Side-chain swaps in a nanobody against a mycobacterial NTF2 family protein

The nanobody covered a patch of helices, strands and loops on a nuclear transport factor 2 family protein from Mycobacterium sp. URHB0044. Polar and acidic side chains lay beside hydrophobic ones on this surface. Every structure and outcome here was a computed prediction, with nothing measured by experiment.

Target sequence: MGTTGWTEMSIDQTVTDYFSAVENGDFDALDRIYDANVRIWHNFSGATQPRDVNIDTLRQVSEEGSLNYAVLERRIVGDRVIQRHNVHFTSRAGATVTMPAAIFITVDNGRITEIDEYVDGAQASNVLTRLR

Starting nanobody, 121 residues: QVQLQESGGGLVQAGGSLRLSCAASGRIYFPLTMGWYRQAPGKERELVATISFFGLINYADSVRGRFTIARDNAKNTVYLQMNSLNPEDTAVYYCNADVRLVDRPGSYDYWGQGTQVTVSS

Folding the sequences together gives this model.
């Protein structure tokens, strides 16, 4: 196994640890996994959040309910993970919403330096589907 | 900064319908919760309906079954469909959003300027 193979396994593990940390609400782990200068972007914002603001955002979301990521496809290309997944949000009352998403994650020296996520919020947006 | 712009208010006869819209703009990462409150003359502002980014909805008992809230997360816009209106629904309706900002921690509440809804007998 060459240097590239070892790097890919490290990148894969870093991203797996990231999703586990988000799912478990382990914000101390996120603080270690994020590079100090990480940039996090979502399509619904059109802007980037820095590390500490993003961790605080995830903390606030975790007070509303829990996140679960169902990975459908993951590919590693150089220093990036490209992943398609479903984001499952479960409220404290047990109601669940599913949002399909695609995410691009850049990893350097075992730390995440950039996240771009495209989330399909259509299920969350439709009035008629919310009447239950 | 952040601005909330309401539209869709007006005068309607009892039994009629109106649809309110509110668009949030500015340096918003995303609105975690958006909603509508109303205030009739001489009364306190009261909750009408809220909807979270994830689609979780809460209605005041007085409007349940008659009003429907929805949001378009791509446009940071919330809607209130008001059916079977009665004179007791007459009020200024205010859009509210609890937002996450791009470059600051914390949750911040913003309010629109309000839109008048008048229901005649």
């Amino acid at each position: 196994m060459g240097t590239t193979g070892w790097t890919e396994m490290s990148i894969d593990q870093t991203v797996t640890d990231y999703f586990s940390a988000v799912e478990n609400g382990d914000f101390d782990a996120l603080d270690r996994i994020y590079d100090a200068n990480v940039r996090i972007w979502h399509n619904f914002s059109g802007a980037t959040q820095p590390r500490d603001v993003n961790i605080d955002t995830l903390r606030q979301v975790s007070e509303e309910g829990s996140l679960n990521y169902a990975v459908l496809e993951r590919r590693i290309v150089g220093d990036r993970v490209i992943q398609r997944h479903n984001v499952h949000f479960t409220s404290r009352a047990g109601a669940t919403v599913t949002m399909p998403a695609a995410i691009f994650i850049t990893v350097d020296n075992g730390r995440i330096t950039e996240i771009d996520e495209y989330v399909d919020g259509a299920q969350a947006s439709n009035v008629l589907t919310r009447l239950r | 900064q952040v601005q909330l712009q309401e539209s869709g208010g007006g005068l309607v006869q009892a039994g009629g319908s109106l649809r309110l819209s509110c668009a949030a703009s500015g340096r918003i990462y995303f609105p975690l919760t958006m909603g509508w409150y109303r205030q009739a003359p001489g009364k306190e502002r009261e909750l009408v309906a809220t909807i979270s980014f994830f689609g979780l909805i809460n209605y005041a008992d007085s409007v349940r079954g008659r009003f429907t809230i929805a949001r378009d997360n791509a446009k940071n816009t919330v809607y209130l469909q008001m059916n079977s209106l009665n004179p007791e629904d007459t009020a200024v309706y205010y859009c509210n959003a609890d937002v996450r900002l791009v470059d600051r921690p914390g949750s911040y509440d913003y309010w629109g300027q309000g839109t008048q809804v008048t229901v005649s007998s």

Numbering ran sequentially along each chain, with no antibody scheme. Each mutant was made from, and compared with, the current lead, the best design up to that point.

Mutant 1. The swaps were I to W at position 51 and I to E at position 57, both in CDR2. Binder I51 had grazed target A124, and I57 had rested against target R130. My read on the pair was a probable large loss in predicted affinity. No reliable binding mode emerged. Glutamate might have suited the arginine, so tryptophan's bulk was a suspect, though neither swap was tested alone.

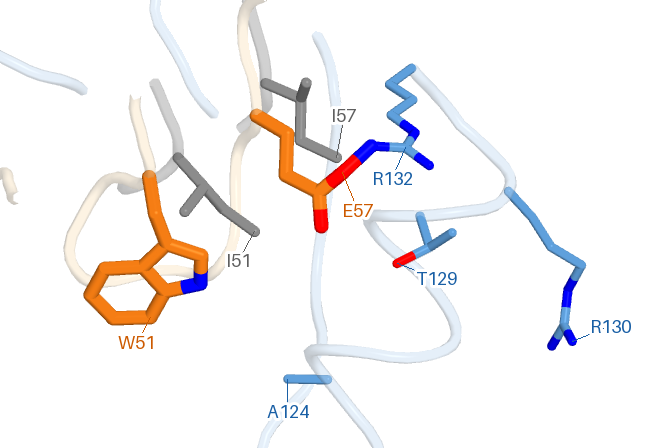
I to W at position 51 and I to E at position 57, with old side chains gray, new ones orange, and target A124, T129, R130 and R132 blue. Only one of the repeated predictions is pictured each time, with dashes for its possible hydrogen bonds; the text goes by what most predictions agree on, which may be fewer bonds.

Mutant 2. CDR1 took I to K at position 28 and Y to F at position 29. Binder I28 had brushed target S45. Binder Y29 had hydrogen-bonded to target H42 and the I40 and H42 backbone, lying against H42, F44, S45 and Q49. Predicted binding with these swaps worsened sharply. The nanobody could not be placed with confidence. Losing the tyrosine hydroxyl plausibly hurt, but the lysine may also have contributed.

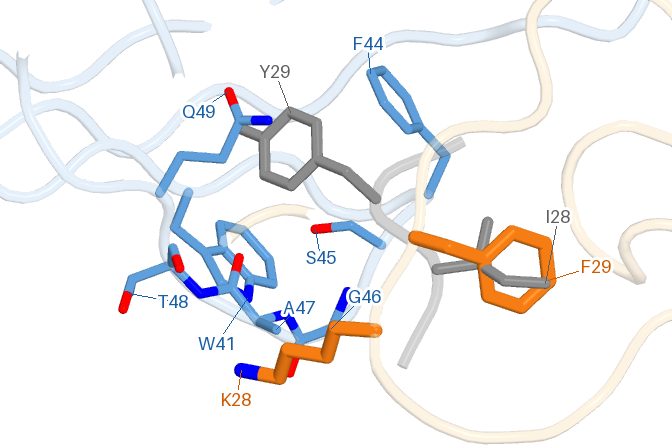
Y to F at position 29 and I to K at position 28, overlaid on the earlier pose near target F44, S45 and Q49.

Mutant 3. The swap was L to T at position 56 in CDR2, where leucine had touched target S91. Here the swap kept predicted binding about steady. Threonine met the same serine, suggesting that this contact did not need a large hydrophobic group. The starting design remained the current lead.

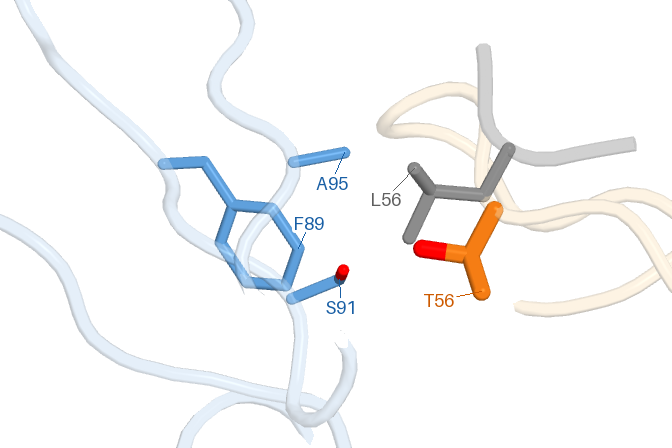
L to T at position 56, with target F89, S91 and A95.

Mutant 4. Y to N at position 29 replaced the CDR1 ring that had sat among target H42, F44, S45 and Q49. The swap greatly weakened modelled binding to the target. No dependable pose was found. Asparagine can form hydrogen bonds, but it was probably too short to reach the partners available here.

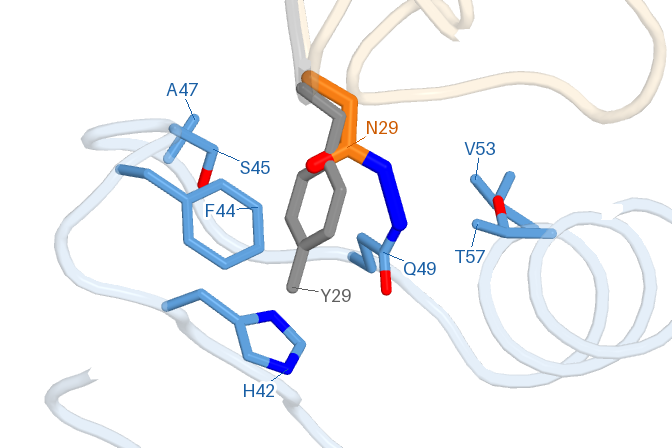
Y to N at position 29, with target H42, F44, S45 and Q49.

Mutant 5. The swap was I to P at position 51, the CDR2 residue that had skimmed target A124. I read this as a probable steep loss in computed affinity. The complex became uncertain, which so slight a contact could not explain. Proline lacks a backbone NH and may have distorted the strand supporting CDR2.

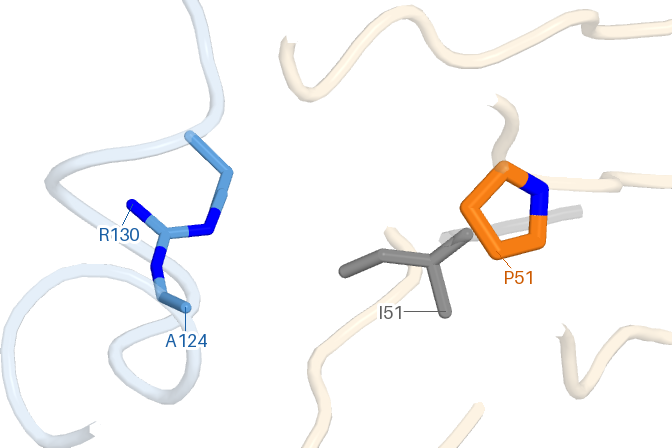
I to P at position 51, overlaid on the earlier pose near target A124 and R130.

Mutant 6. I to L at position 51 in CDR2 came with S to I at position 107 in CDR3. The old residues had only glanced off target A124 and Q60, respectively. Modelled binding with the pair worsened greatly. No convincing placement remained. Position 51 may have needed isoleucine's exact shape, or the bulkier residue at 107 may have disturbed CDR3.

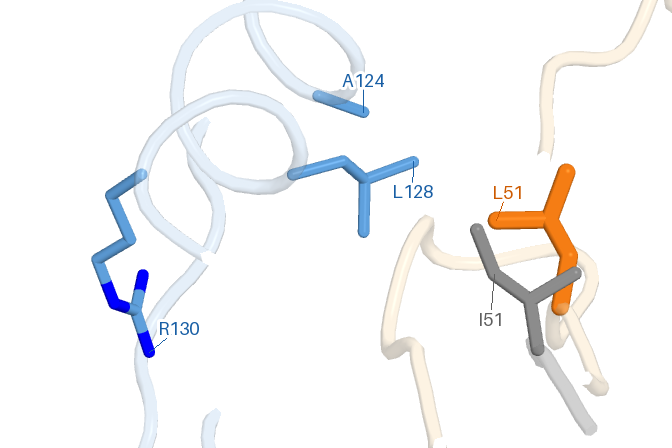
I to L at position 51, with target A124, L128 and R130.

Mutant 7. CDR2 took F to M at position 54 and Y to F at position 59. Binder F54 had pressed against target V61, F89 and M99, while binder Y59 had made no lasting contact. Here the swaps lowered predicted binding. The pose was too uncertain to assign contacts. Flexible methionine may have fitted the hydrophobic patch less well, but its effect could not be separated.

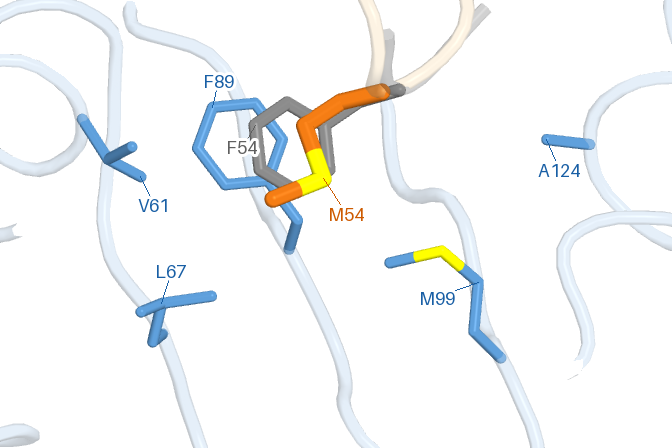
F to M at position 54, with target V61, F89 and M99.

Mutant 8. The swap was P to L at position 105 in CDR3, where proline had leaned on target D56. It strengthened predicted binding to the target. Leucine spread across target D52, V53 and D56, probably helping by covering more of that helix, including the nonpolar valine. Binder Y29 gained contact with target T57 but lost its hydrogen bond to the I40 backbone, and binder L101 lost its backbone bond to target Q49. This mutant became the current lead.

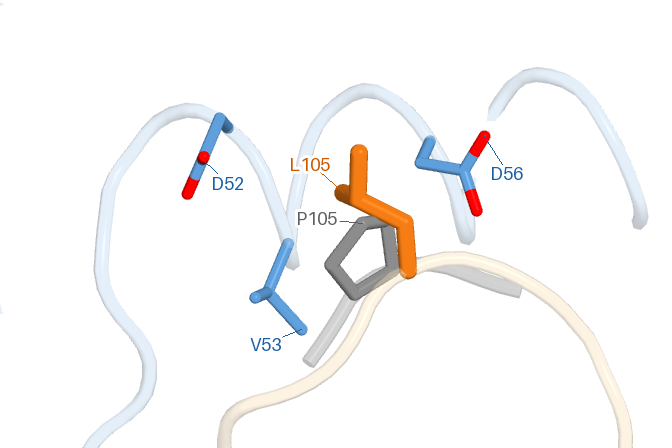
P to L at position 105, with target D52, V53 and D56.

Mutant 9. L to I at position 56 changed the CDR2 residue beside target S91. My read was probably no real difference in predicted affinity. Isoleucine lay against target A95 and V97 instead, apparently an even trade, and the swap was not kept.

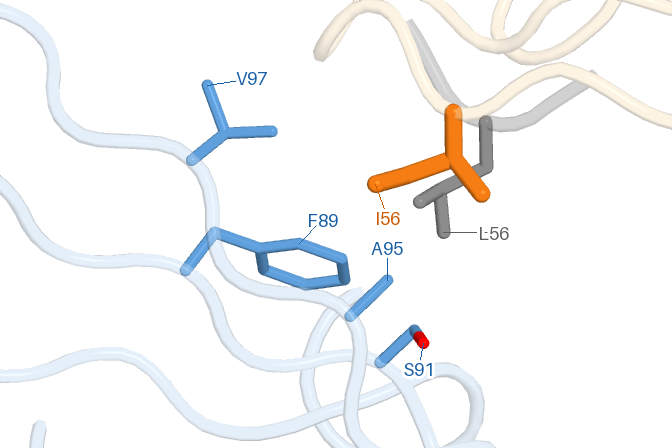
L to I at position 56, with target S91, A95 and V97.

Mutant 10. CDR3 took L to N at both positions 101 and 105. Binder L101 had brushed target V53, and L105 had covered target D52, V53 and D56. Computed binding with the asparagines worsened. Neither held a steady contact, and the nanobody shifted. Its Y29 left target H42, F44 and T57 for A47 and T48, while its I28 formed a backbone hydrogen bond with target G46. Nonpolar bulk in CDR3 had probably helped hold the loop against the helix.

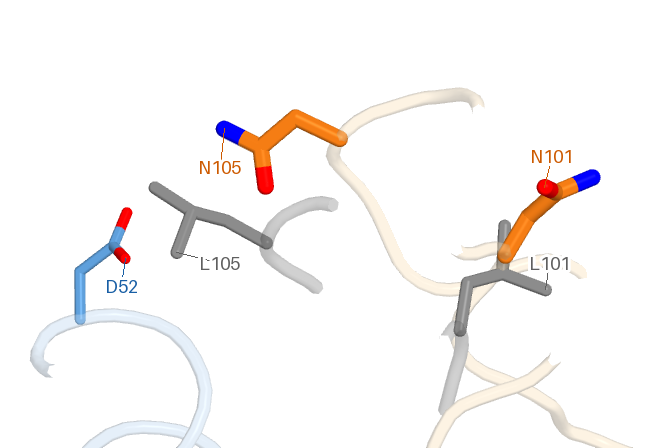
L to N at positions 101 and 105 near target D52, with the old binder overlaid on the new pose.

Mutant 11. The swaps were F to L at position 54 in CDR2 and L to K at position 105 in CDR3. The phenylalanine had touched target V61, F89 and M99, and the leucine target D52, V53 and D56. Here the pair lowered modelled binding. The pose moved, and binder L54 kept target F89 and M99 but missed V61. Lysine retained the helix contacts yet formed no salt bridge with the aspartates, so its charge may have gone unrewarded. Either swap could have caused the loss.

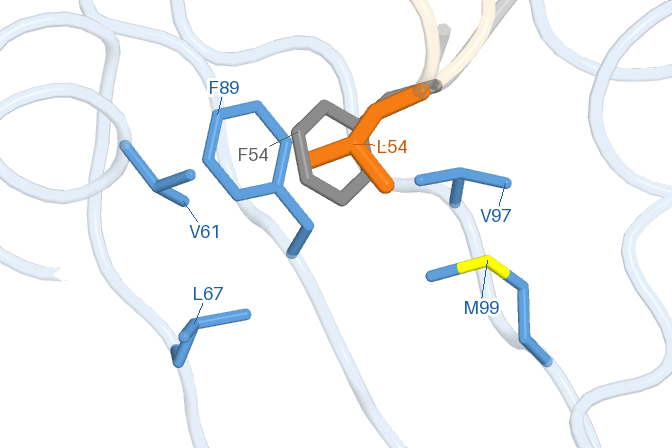
F to L at position 54, with target V61, F89 and M99.

Mutant 12. Y to Q at position 29 in CDR1 came with L to I at position 56 in CDR2. The tyrosine had hydrogen-bonded to target H42 and touched H42, F44, Q49 and T57, while the leucine had met target S91. The pair strengthened computed binding to the target. Glutamine hydrogen-bonded to target H42 and S45 and lay against F44 and Q49, and isoleucine stayed by S91. Binder L101 regained its backbone bond to target Q49, while L105 lost target D52. Since the isoleucine alone had been neutral, glutamine likely supplied the gain, perhaps reaching polar partners that asparagine could not. Both swaps entered the current lead.

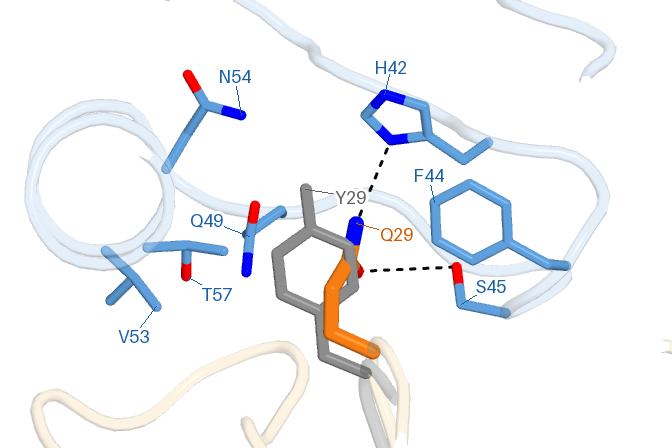
Y to Q at position 29, with target H42, F44, S45 and Q49.

Mutant 13. CDR2 took F to V at position 54 and I to L at position 56. The phenylalanine had sat against target V61, F89 and M99, and the isoleucine against target S91. My read on these swaps was a probable gain in predicted affinity. Valine met target F89 and V97, while leucine only grazed S91 and A95. Binder F53 moved from target F44 to E64 and F89, binder F30 also left F44, and framework R71 lost its backbone bond to target S125. The smaller valine may have made room for F53, although it was never tested alone. This became the current lead.

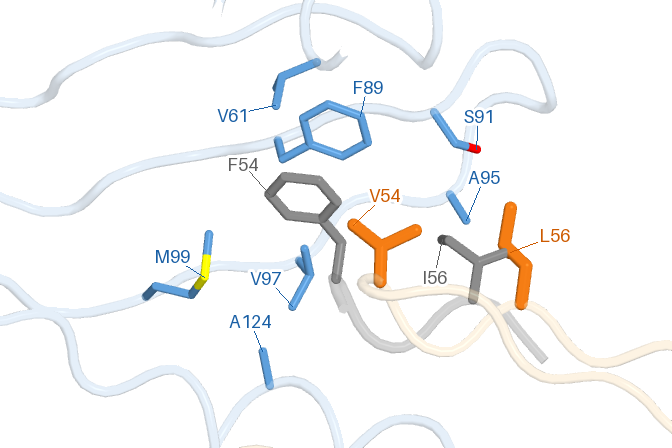
F to V at position 54 and I to L at position 56, with target V61, F89, S91 and V97.

Mutant 14. The CDR2 swaps were I to V at position 51, which had no stable target contact, and V to F at position 54, which had touched target F89 and V97. Predicted binding with the pair worsened greatly. Binder V51 made no steady contact, and F54 returned to target V61, F89 and M99. The earlier contacts with target F44 and S125 came back, while binder F53 lost target E64 and F89, and binder F30 lost target V61. Undoing that arrangement probably cost something, and the size of the drop hinted at a structural role for I51.

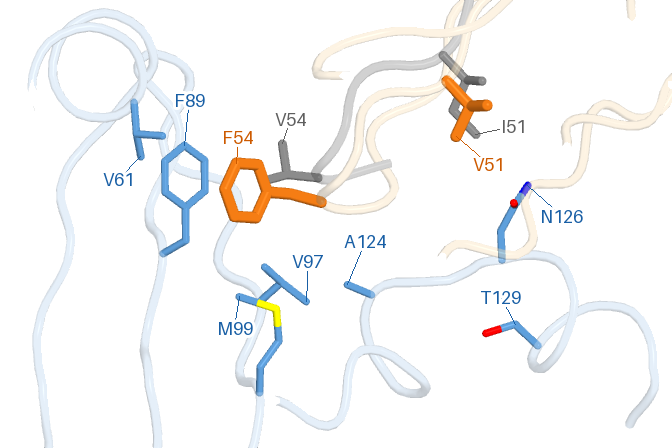
V to F at position 54 and I to V at position 51, with target V61, F89, M99 and A124.

Mutant 15. V to F at position 54 in CDR2 came with R to L at position 100 in CDR3. The valine had met target F89 and V97. The arginine had lain along target D56, T57 and Q60, with a salt bridge to D56 and hydrogen bonds to T57 and the D56 backbone. Here the swaps lowered computed binding. Leucine touched T57 and Q60 but could not replace those polar bonds. Phenylalanine resumed its old contacts, binder F53 again lost target E64 and F89, and binder L32 lost target Q60. Both swaps plausibly contributed.

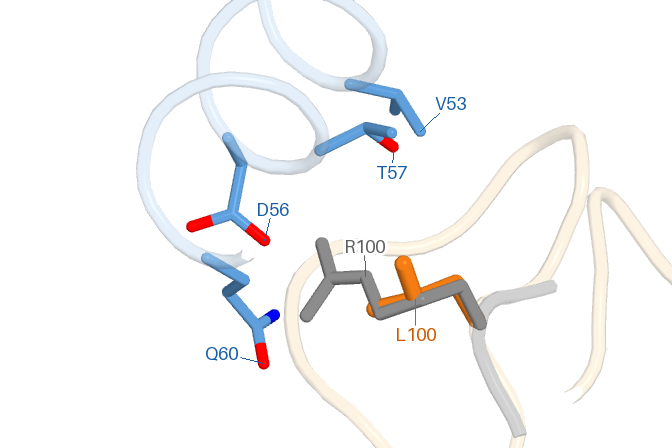
R to L at position 100, with target D56, T57 and Q60.

Mutant 16. The swap was L to Y at position 101 in CDR3, whose backbone had hydrogen-bonded to target Q49. It severely weakened predicted binding to the target. No trustworthy complex resulted. Tyrosine offers the same backbone, so that bond alone did not explain the drop. The larger ring may have crowded or reshaped the loop.

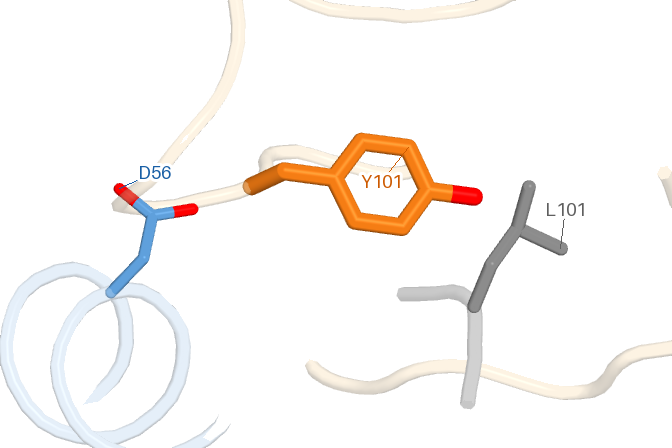
L to Y at position 101, overlaid on the earlier pose near target D56.

Mutant 17. The swaps were T to R at position 33 in CDR1 and L to I at position 56 in CDR2. The threonine had lacked a steady target partner, and the leucine had skimmed target S91 and A95. I read the pair as a probable large loss in modelled affinity. The nanobody's placement became unreliable. Isoleucine had been tolerated before, so the long, charged arginine was the likelier cause, perhaps by disturbing neighbouring loops.

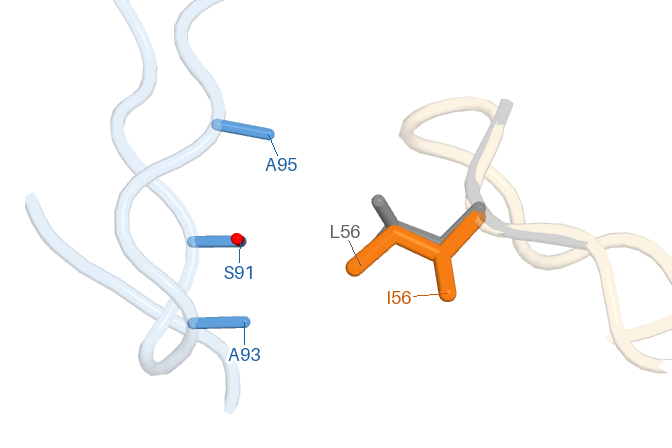
L to I at position 56, overlaid on the earlier pose near target S91, A93 and A95.

Mutant 18. CDR2 took G to M at position 55 and I to A at position 57, neither of which had consistently touched the target in the current lead. Predicted binding with these swaps worsened. Methionine reached target A124, alanine found no partner, and the pose shifted, with binder R100 losing its hydrogen bond to the target D56 backbone. The CDR2 turn may have needed glycine's flexibility, though the swaps were not separated.

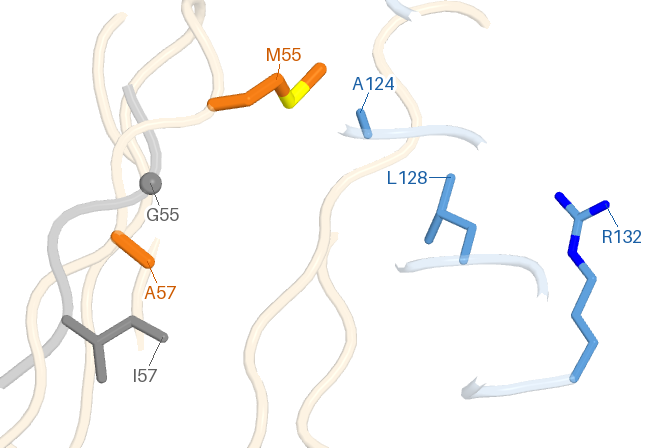
G to M at position 55 and I to A at position 57, with target A124, L128 and R132.

The best design overall was mutant 13, which had a confidently modelled interface and was predicted to bind far better than the start. It carried Y to Q at position 29, F to V at position 54 and P to L at position 105, with position 56 back at leucine.

Final sequence: QVQLQESGGGLVQAGGSLRLSCAASGRIQFPLTMGWYRQAPGKERELVATISFVGLINYADSVRGRFTIARDNAKNTVYLQMNSLNPEDTAVYYCNADVRLVDRLGSYDYWGQGTQVTVSS

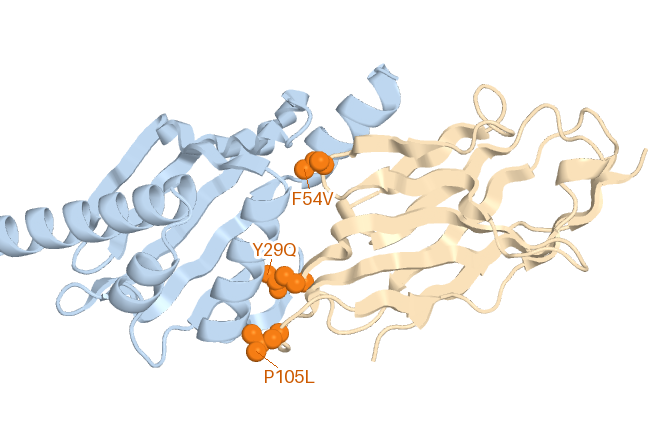
The whole final complex, with the target pale blue, the binder pale orange and the side chains that differ from the start as orange spheres.

Against this target, the predictions favored an interface shared across the CDRs. In CDR1, they preferred a polar side chain at position 29 long enough to reach target H42, with glutamine the best tried, while binder F30 and L32 lay along the helix bearing target T57, Q60 and V61. In CDR2, they favored a compact hydrophobic valine at 54 against target F89 and V97, beside an aromatic residue at 53. Position 56 accepted leucine, isoleucine or threonine. In CDR3, the favored designs had arginine at 100 to pair with target D56, leucine at 101 with its backbone near target Q49, and leucine at 105 over target V53 and D56.

The predictions disfavored asparagine at 29, proline at 51 and tyrosine at 101, each on its own. Paired swaps argued more tentatively against other replacements of I51, phenylalanine at 29, arginine at 33, methionine at 55, leucine at 100, and polar or charged residues at 105. They also favored caution with binder residues that made little target contact, since these may have held the loops in shape.